The target is a DUF721 domain-containing protein from Actinomycetota.

Target sequence: MTPWQPDPPPDPGPRRLDESLDRLARGIGGPSATALGGVFTRWAEVVGEQVAAHATPLSLASGKLVVSVDHPTWATELRYLQSVVLGRLDEAVGQGVVRSLEVRVRPR

Starting antibody Fv, with the heavy chain (HC) and light chain (LC) each numbered sequentially: VH: EVQLLESGGGLVRPGGSLRLSCAASEFTFSDYGMVWVRQAPGKGLEWVSAIRLDGSLTYYADSVKSRFTISRDNSKNTLYLQMNSLRAEDTAVYYCAREEYEENIPLSLWGRGTLVTVSS VL: QSVLTQPPSVSAAPGQKVAVSCSGSSSDIRGLRISWYQQLPGTAPKLLIYDNNKRPSGIPDRFSGSKSGTSATLGITGLQTGDEADYYCGTFDLSRLESVFGGGTRLTVL

Computed backbone of the complex, before any changes:
């Protein structure tokens, strides 16, 4: 027989969880969870369909966005376009969230 | 002095061909992307085509795609534009321009242009 | 049509100041880096401003650039009759991988 216990307080819901994650990210000096999600989920919107067809974001840490490209020609192109891409990212996900690109070529 | 000089313009009938050249002097040509921009008489600037440093990627405006071919010979410091199947709307002054790779892709140096007239 | 829209003309008297606007017609320019070109009558264009507000060597500081929200502005102070020219804004369109220009603005110095 389980002893009676008072009901737990009501769960505050999903919106409060998102805000808690954002507070934790800001508190440890990293970008918000919303900013991080924006880079990965909105990639094609930010960089355009042609770049997105050849380049995929892998990770973001310490302002360095690691991007995988499918051919060495596109590594050269993405490095050439770096300032343009960083300008678009500043607007889309916040100033200084992404400060540099690291481009890696992977075989298909 | 540092300059770009276009040549090869002239009068040609519709359906004809011309090859434009752009000679670069007194800078390291192979360090820069190159662009063709045209300007029809009395009109604004229209981007036509671009080529990256080693020629590995080329880009074209929709209006000239498949008819124009951009190329470069870095050993001769020369940019080219082969124009085929010319139309009246291709009549313009054609400028070559240098892109500044590390300066957010501005057109930092322009040639003085060469006139192409397509008329029957 | 052009992604960038400019008024067809502006005018001001010598010694005054003028602003030339450049706005996105179909997309937000906040993430774009805007350049400005001067084309004097009968000459090739010349770069005046790049990266929204930077001047190349040799461009006097009476030429300035700024960008706010959906528009960019070329400012010219201390107008001279020699500033009478066509002015173009330009940017790189990342989605099309091409440079684009505004339609141009003719400055008349009266």
């Amino acid at each position: 027989m389980t002893p009676w216990q008072p009901d737990p307080p009501p769960d505050p819901g999903p919106r409060r969880l998102d805000e808690s994650l954002d507070r934790l990210a800001r508190g440890i000096g990293g970008p918000s969870a919303t900013a991080l999600g924006g880079v990965f989920t909105r990639w094609a919107e930010v960089v355009g369909e042609q770049v997105a067809a050849h380049a995929t974001p892998l990770s973001l840490a310490s302002g360095k966005l690691v991007v995988s490209v499918d051919h060495p020609t596109w590594a050269t192109e993405l490095r050439y376009l770096q300032s343009v891409v960083l300008g678009r990212l500043d607007e889309a996900v916040g100033q200084g969230v992404v400060r540099s690109l690291e481009v890696r070529v992977r075989p298909r | 002095e540092v300059q770009l000089l276009e040549s090869g313009g002239g009068l040609v009938r519709p359906g004809g061909s011309l090859r434009l050249s752009c000679a670069a002097s007194e800078f390291t040509f192979s360090d820069y992307g190159m662009v063709w921009v045209r300007q029809a008489p009395g009109k604004g600037l229209e981007w036509v085509s671009a080529i990256r440093l080693d020629g590995s990627l080329t880009y074209y405006a929709d209006s000239v795609k498949s008819r124009f071919t951009i190329s470069r010979d870095n050993s001769k410091n020369t940019l080219y534009l082969q124009m085929n199947s010319l139309r009246a709307e291709d009549t313009a002054v054609y400028y070559c321009a240098r892109e500044e790779y590390e300066e957010n892709i501005p057109l930092s140096l322009w040639g003085r242009g060469t006139l192409v007239t397509v008329s029957s | 049509q052009s992604v960038l829209t400019q008024p067809p003309s502006v005018s001001a008297a010598p010694g005054q100041k003028v602003a030339v606007s450049c706005s996105g017609s179909s997309s937000d320019i906040r993430g774009l880096r805007i350049s400005w070109y001067q084309q004097l009558p009968g000459t090739a264009p010349k770069l005046l401003i790049y990266d929204n507000n930077k001047r190349p060597s040799g461009i006097p500081d009476r030429f300035s650039g700024s960008k706010s929200g959906t528009s960019a502005t070329l400012g010219i102070t201390g107008l001279q009759t020699g500033d009478e020219a066509d002015y173009y804004c330009g940017t790189f369109d990342l989605s099309r991988l091409e440079s684009v220009f505004g339609g141009g603005t003719r400055l008349t110095v009266l």

All structures and effects described here came from structure prediction, and no binding was measured.

## Step 1: HC Asn104Ser

HC Asn104Ser, in CDR-H3, lowered predicted affinity. The asparagine had rested against target Ser83, whereas the shorter serine hydrogen-bonded to the backbone of target Tyr80. HC Tyr101 picked up target Thr76, but LC Arg96 lost its backbone hydrogen bond to target Gln50, suggesting an unfavorable shift in the pose. The starting design remained the baseline.

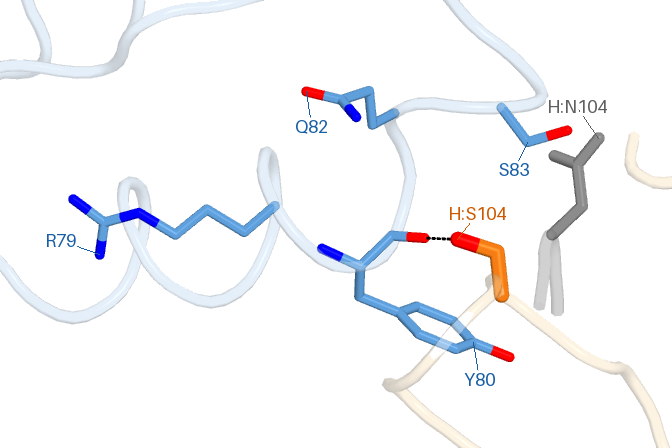
HC Asn104Ser near target Arg79, Tyr80, Gln82 and Ser83, with the old binder overlaid on the new pose (old side chain gray, new orange, target residues blue). Dashes in these pictures mark polar contacts in a single prediction; the text counts only contacts that most of the models share.

## Step 2: HC Glu102Asp and LC Ser99His

With HC Glu102Asp in CDR-H3 and LC Ser99His in CDR-L3, the modelled interaction got stronger. Neither original residue had a steady target contact; afterwards, the aspartate only grazed target Ser83 and the histidine still had none. Elsewhere, the backbones of HC Gly33 and HC Asn104 gained hydrogen bonds to target Tyr80 and Ser83 respectively, and HC Ile105 met target Leu81. The benefit was probably indirect and could not be assigned to either change. Both entered the baseline.

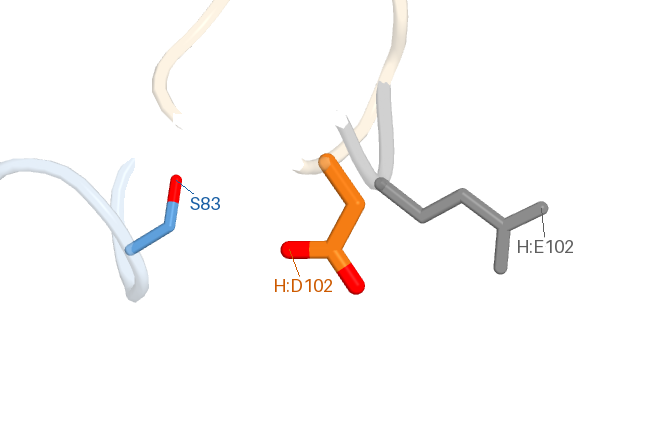
HC Glu102Asp beside target Ser83.

## Step 3: HC Asn104Gly

HC Asn104Gly left predicted affinity about the same. The asparagine had lain against target Ser83, bonding to it through its own backbone, and had also hydrogen-bonded to the backbone of target Val84. Glycine merely brushed Ser83, and HC Ile105 lost touch with target Tyr80. A new hydrogen bond from LC Arg33 to the Ser83 backbone may have compensated. The baseline kept asparagine.

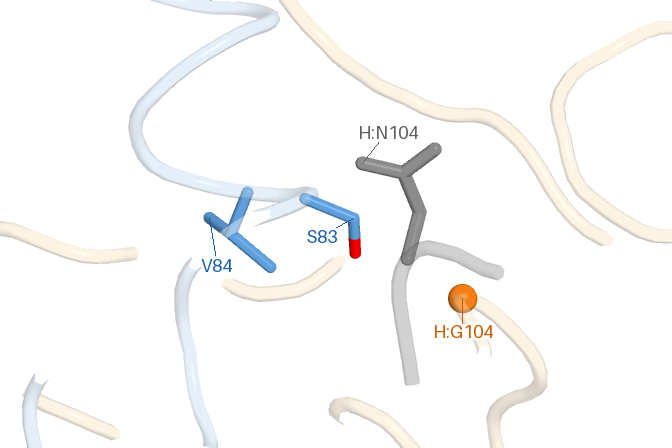
HC Asn104Gly with target Ser83 and Val84.

## Step 4: HC Tyr101Asp

Predicted affinity fell sharply with HC Tyr101Asp in CDR-H3. The tyrosine had leaned against target Arg79 and Tyr80, while aspartate hardly reached Tyr80. HC Gly33 lost its bond to Tyr80, and HC Asn104 lost its bond and packing with target Ser83. A short, charged side chain was probably a poor partner for the aromatic ring, and the change was dropped.

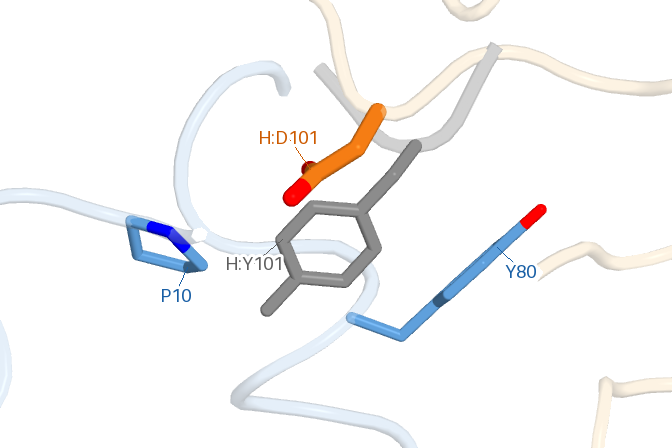
HC Tyr101Asp with target Pro10 and Tyr80, the old binder overlaid on the new pose.

## Step 5: HC Tyr59Glu and LC Gly31Ser

Together, HC Tyr59Glu in CDR-H2 and LC Gly31Ser in CDR-L1 were predicted to impair binding severely. The tyrosine had hydrogen-bonded to target Glu77, and the glycine had skimmed target Gly87, Arg88 and Glu91. The variant could not be placed reliably, so its contacts were unknown. Repulsion between the new glutamate and Glu77 was a plausible cause, but the serine may also have contributed. Neither was kept.

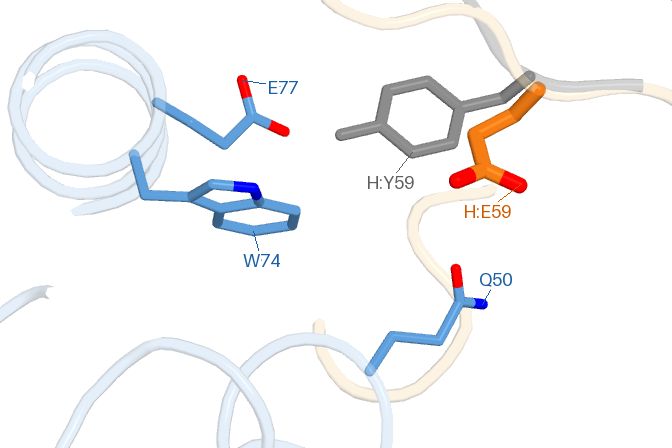
HC Tyr59Glu near target Gln50, Trp74 and Glu77, with the variant overlaid on the earlier design's pose.

## Step 6: HC Gly33Ser

HC Gly33Ser, in CDR-H1, made little difference to the modelled interaction. Glycine's backbone hydrogen bond to target Tyr80 gave way to packing between serine and the same residue, apparently an even trade. Glycine stayed in the baseline.

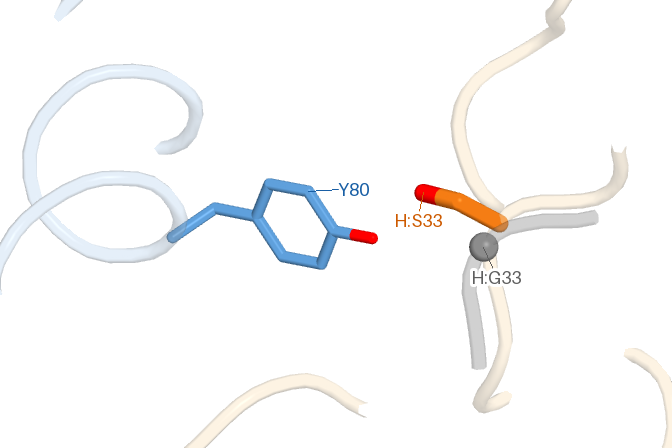
HC Gly33Ser next to target Tyr80.

## Step 7: HC Tyr101Pro

HC Tyr101Pro increased predicted affinity. Proline gave up the tyrosine's contact with target Arg79 but still sat against target Tyr80, and its backbone gained a hydrogen bond to target Ser83. LC Leu97 also reached target Val51. Taken with the aspartate of step 4, this suggested that the position needed a nonpolar surface for Tyr80, though not necessarily an aromatic one. Proline's rigidity may also have steadied CDR-H3. It joined the baseline.

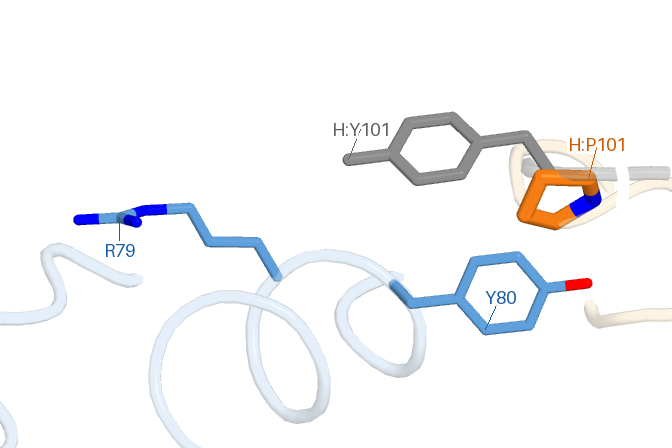
HC Tyr101Pro with target Arg79 and Tyr80.

## Step 8: HC Glu99Leu and HC Asn104Ser

Combining HC Glu99Leu and HC Asn104Ser, both in CDR-H3, made the modelled interaction much weaker. The glutamate had touched and hydrogen-bonded to target Tyr80, and the asparagine had bonded to target Ser83 and Val84. No trustworthy pose emerged for the variant. Leucine's side chain cannot hydrogen-bond, and the serine had already been unfavorable in step 1, so either could have been responsible. Both were discarded.

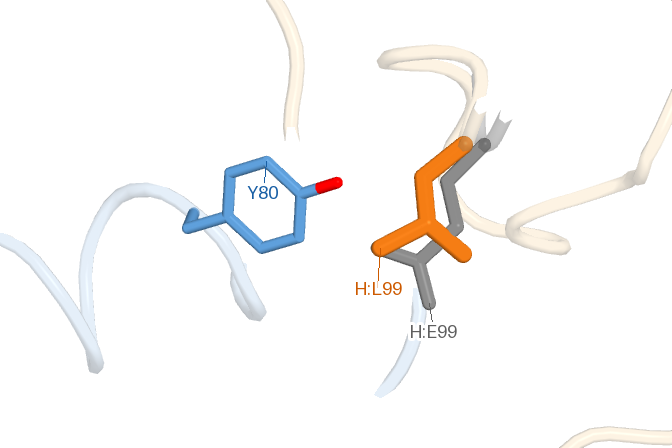
HC Glu99Leu beside target Tyr80, with the variant overlaid on the earlier design's pose.

## Step 9: HC Leu57Phe

After HC Leu57Phe in CDR-H2, predicted affinity was essentially unchanged. Both side chains lay across target Thr73, Trp74 and Glu77, although LC Leu97 lost target Val51 in the variant. This patch seemed to accept either hydrophobic residue without rewarding the extra bulk. Leucine was retained.

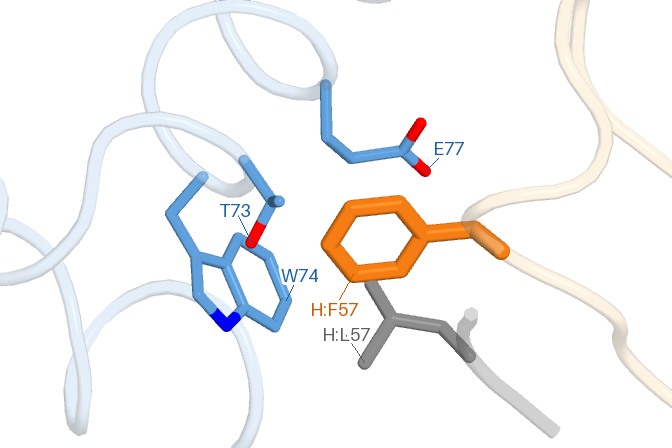
HC Leu57Phe against target Thr73, Trp74 and Glu77.

## Step 10: HC Glu99Asn

HC Glu99Asn gave a far lower predicted affinity. Like glutamate, asparagine both touched and hydrogen-bonded to target Tyr80, so the local contacts did not explain the drop. Further along the loop, HC Pro101 lost its bond to target Ser83, HC Asn104 its bond to target Val84, and HC Leu105's predecessor, Ile105, its packing with Tyr80. Glutamate's length or charge may have helped position CDR-H3, which would also fit step 8. It stayed in the baseline.

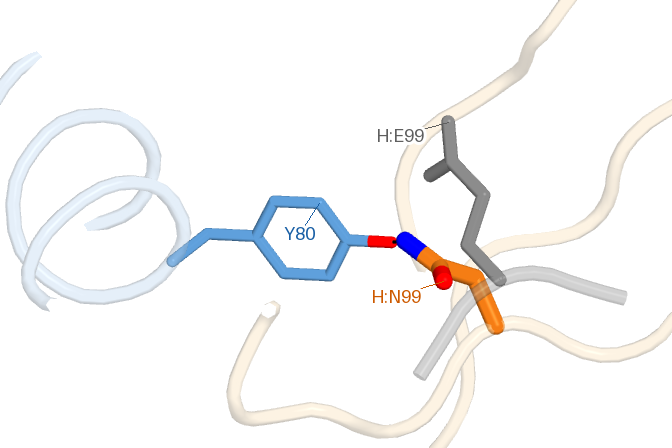
HC Glu99Asn beside target Tyr80.

## Step 11: LC Gly31Tyr

A large decrease in predicted affinity followed LC Gly31Tyr. Glycine had made only glancing contact with target Gly87, Arg88 and Glu91, and with tyrosine the pose became uncertain. The bulky ring may not have fitted so close to the target helix. The change was not carried forward.

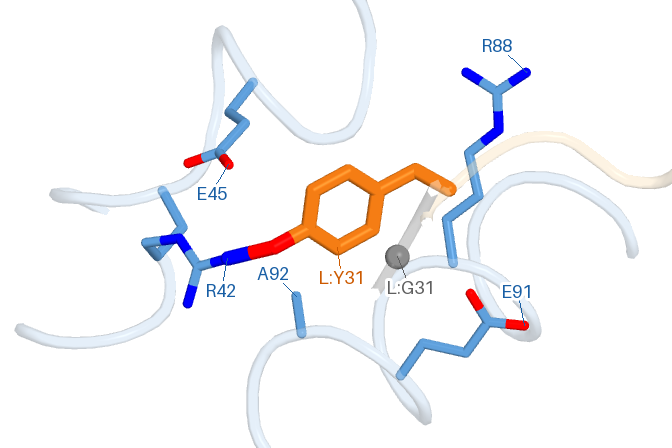
LC Gly31Tyr with target Arg42, Glu45, Arg88, Glu91 and Ala92.

## Step 12: HC Arg52Met

HC Arg52Met, in CDR-H2, was predicted to impair binding greatly. Arginine had formed a salt bridge with target Glu77 while lying against that residue and target Tyr80. The methionine variant had no dependable pose. Methionine is long and flexible but uncharged, which pointed to the salt bridge as the important loss. Arginine was kept.

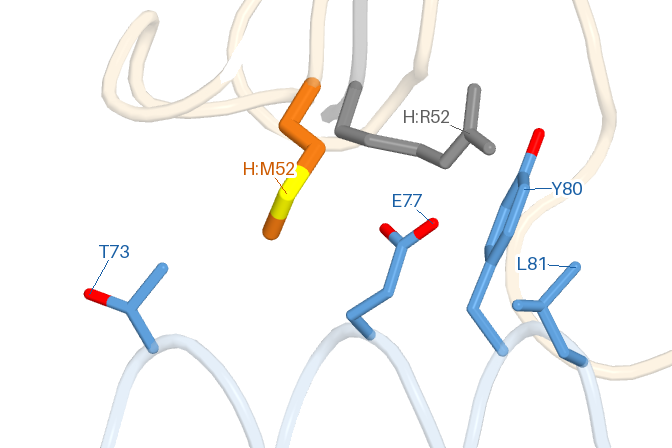
HC Arg52Met with target Thr73, Glu77, Tyr80 and Leu81.

## Step 13: HC Arg52Val

The modelled interaction also weakened drastically with HC Arg52Val, and again the pose was unreliable. Valine had neither arginine's charge for target Glu77 nor its reach toward target Tyr80. Since a long and a short nonpolar residue fared alike, the positive charge probably mattered. The baseline stood.

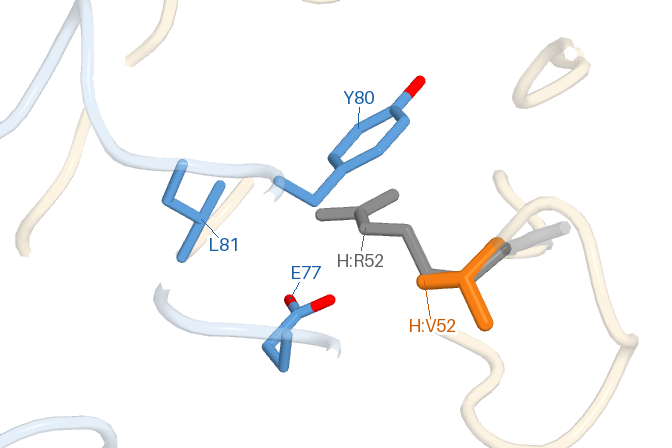
HC Arg52Val near target Glu77, Tyr80 and Leu81, with the variant overlaid on the earlier design's pose.

## Step 14: HC Ser56Thr

HC Ser56Thr, in CDR-H2, had no clear effect on predicted affinity. Serine and threonine each just grazed target Thr73, so the added methyl group apparently found little to do at the edge of the interface. Serine remained.

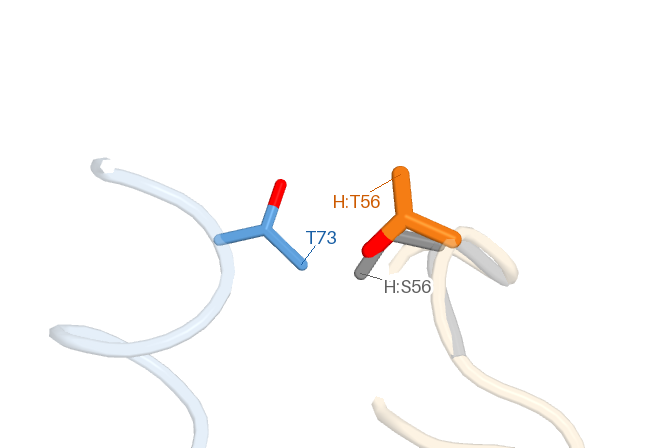
HC Ser56Thr near target Thr73, with the old binder overlaid on the new pose.

## Step 15: HC Ile105Leu

HC Ile105Leu, in CDR-H3, was predicted to improve binding. Isoleucine had contacted target Tyr80, Leu81 and Val84; leucine kept Tyr80 and Val84 but left Leu81, as did LC Leu97. These contacts did not account for the gain, though leucine's different branching may have fitted the hydrophobic face of the helix more comfortably. The variant became the baseline.

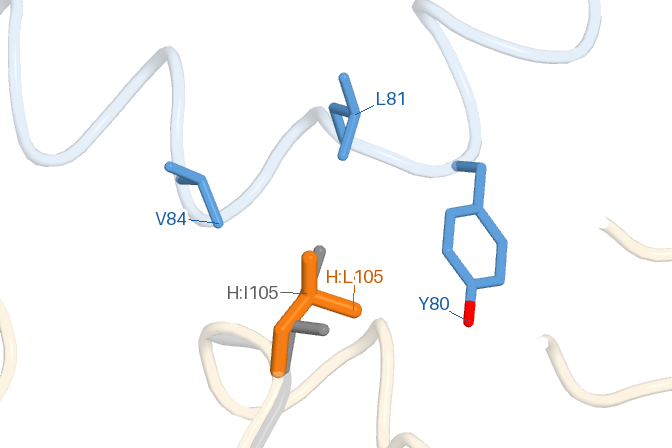
HC Ile105Leu with target Tyr80, Leu81 and Val84.

## Step 16: HC Leu105Tyr

With HC Leu105Tyr, predicted affinity was much lower. Tyrosine kept leucine's contacts with target Tyr80 and Val84, added target Leu81, and hydrogen-bonded to target Ser83 and the backbones of Tyr80 and Leu81. LC Leu94 and LC Leu97 also met Leu81, and HC Tyr59 settled against target Glu77. However, HC Asn104 lost its hold on Ser83 and Val84. As glycine had been tolerated at 104, that loss was probably not the whole cause, and the large polar ring may have crowded the site. Leucine was retained.

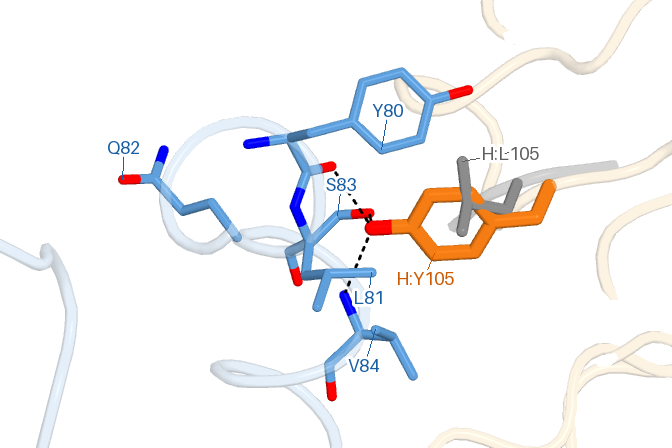
HC Leu105Tyr among target Tyr80, Leu81, Gln82, Ser83 and Val84.

## Step 17: HC Asp102Asn and LC Gly31Pro

Pairing HC Asp102Asn with LC Gly31Pro left the modelled interaction about as strong as before. Asparagine, like aspartate, only brushed target Ser83. Proline rested against target Arg88, where glycine had just skimmed Arg88 and Glu91. Unless the effects cancelled, the charge at HC 102 mattered little and LC 31 could accept a compact ring. Neither change was adopted.

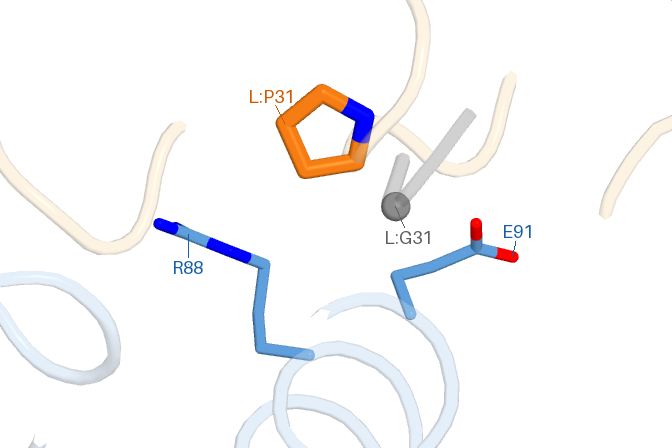
LC Gly31Pro with target Arg88 and Glu91.

## The final design

The best design came from step 15 and carried HC Tyr101Pro, HC Glu102Asp, HC Ile105Leu and LC Ser99His. Its predicted affinity was far higher than that of the starting design, and its interface was modelled with confidence.

Final sequence: VH: EVQLLESGGGLVRPGGSLRLSCAASEFTFSDYGMVWVRQAPGKGLEWVSAIRLDGSLTYYADSVKSRFTISRDNSKNTLYLQMNSLRAEDTAVYYCAREEPDENLPLSLWGRGTLVTVSS VL: QSVLTQPPSVSAAPGQKVAVSCSGSSSDIRGLRISWYQQLPGTAPKLLIYDNNKRPSGIPDRFSGSKSGTSATLGITGLQTGDEADYYCGTFDLSRLEHVFGGGTRLTVL

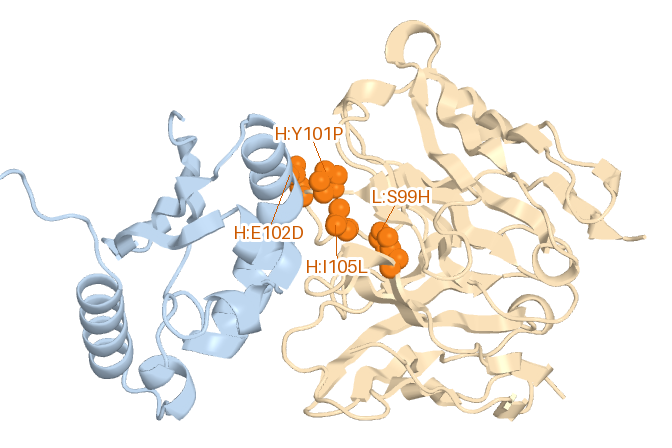
The whole final complex, with the target pale blue, the binder pale orange and side chains that differ from the start as orange spheres.

## What the predictions favored

The modelled interface centered on the target helix running through Glu77, Tyr80, Ser83 and Val84. At Glu77, the predictions favored a positive partner, HC Arg52, with a hydrogen bond from HC Tyr59 alongside. Around Tyr80 they favored glutamate at HC 99, proline at HC 101 and leucine at HC 105, supported by HC Leu53 and the HC Gly33 backbone. HC Pro101 and HC Asn104 supplied hydrogen bonds at Ser83 and Val84, though glycine could stand in at 104. Either leucine or phenylalanine at HC 57 covered target Thr73 and Trp74.

LC Phe92, Leu94 and Leu97 covered the hydrophobic patch of target Val47, Val51, Leu81, Val84 and Val85. LC Arg30 and Arg33 formed salt bridges with target Glu91 and Asp90 respectively, and the LC Arg96 backbone bonded to target Gln50. These LC positions were never varied, so their importance was inferred from structure alone.

The predictions disfavored nonpolar replacements for HC Arg52, asparagine at HC 99, aspartate at HC 101, serine at HC 104, and tyrosine at HC 105 or LC 31. An acid at HC 59 was suspect but never tested alone. Overall, they favored compact nonpolar side chains that fitted the helix over bulkier ones that added contacts.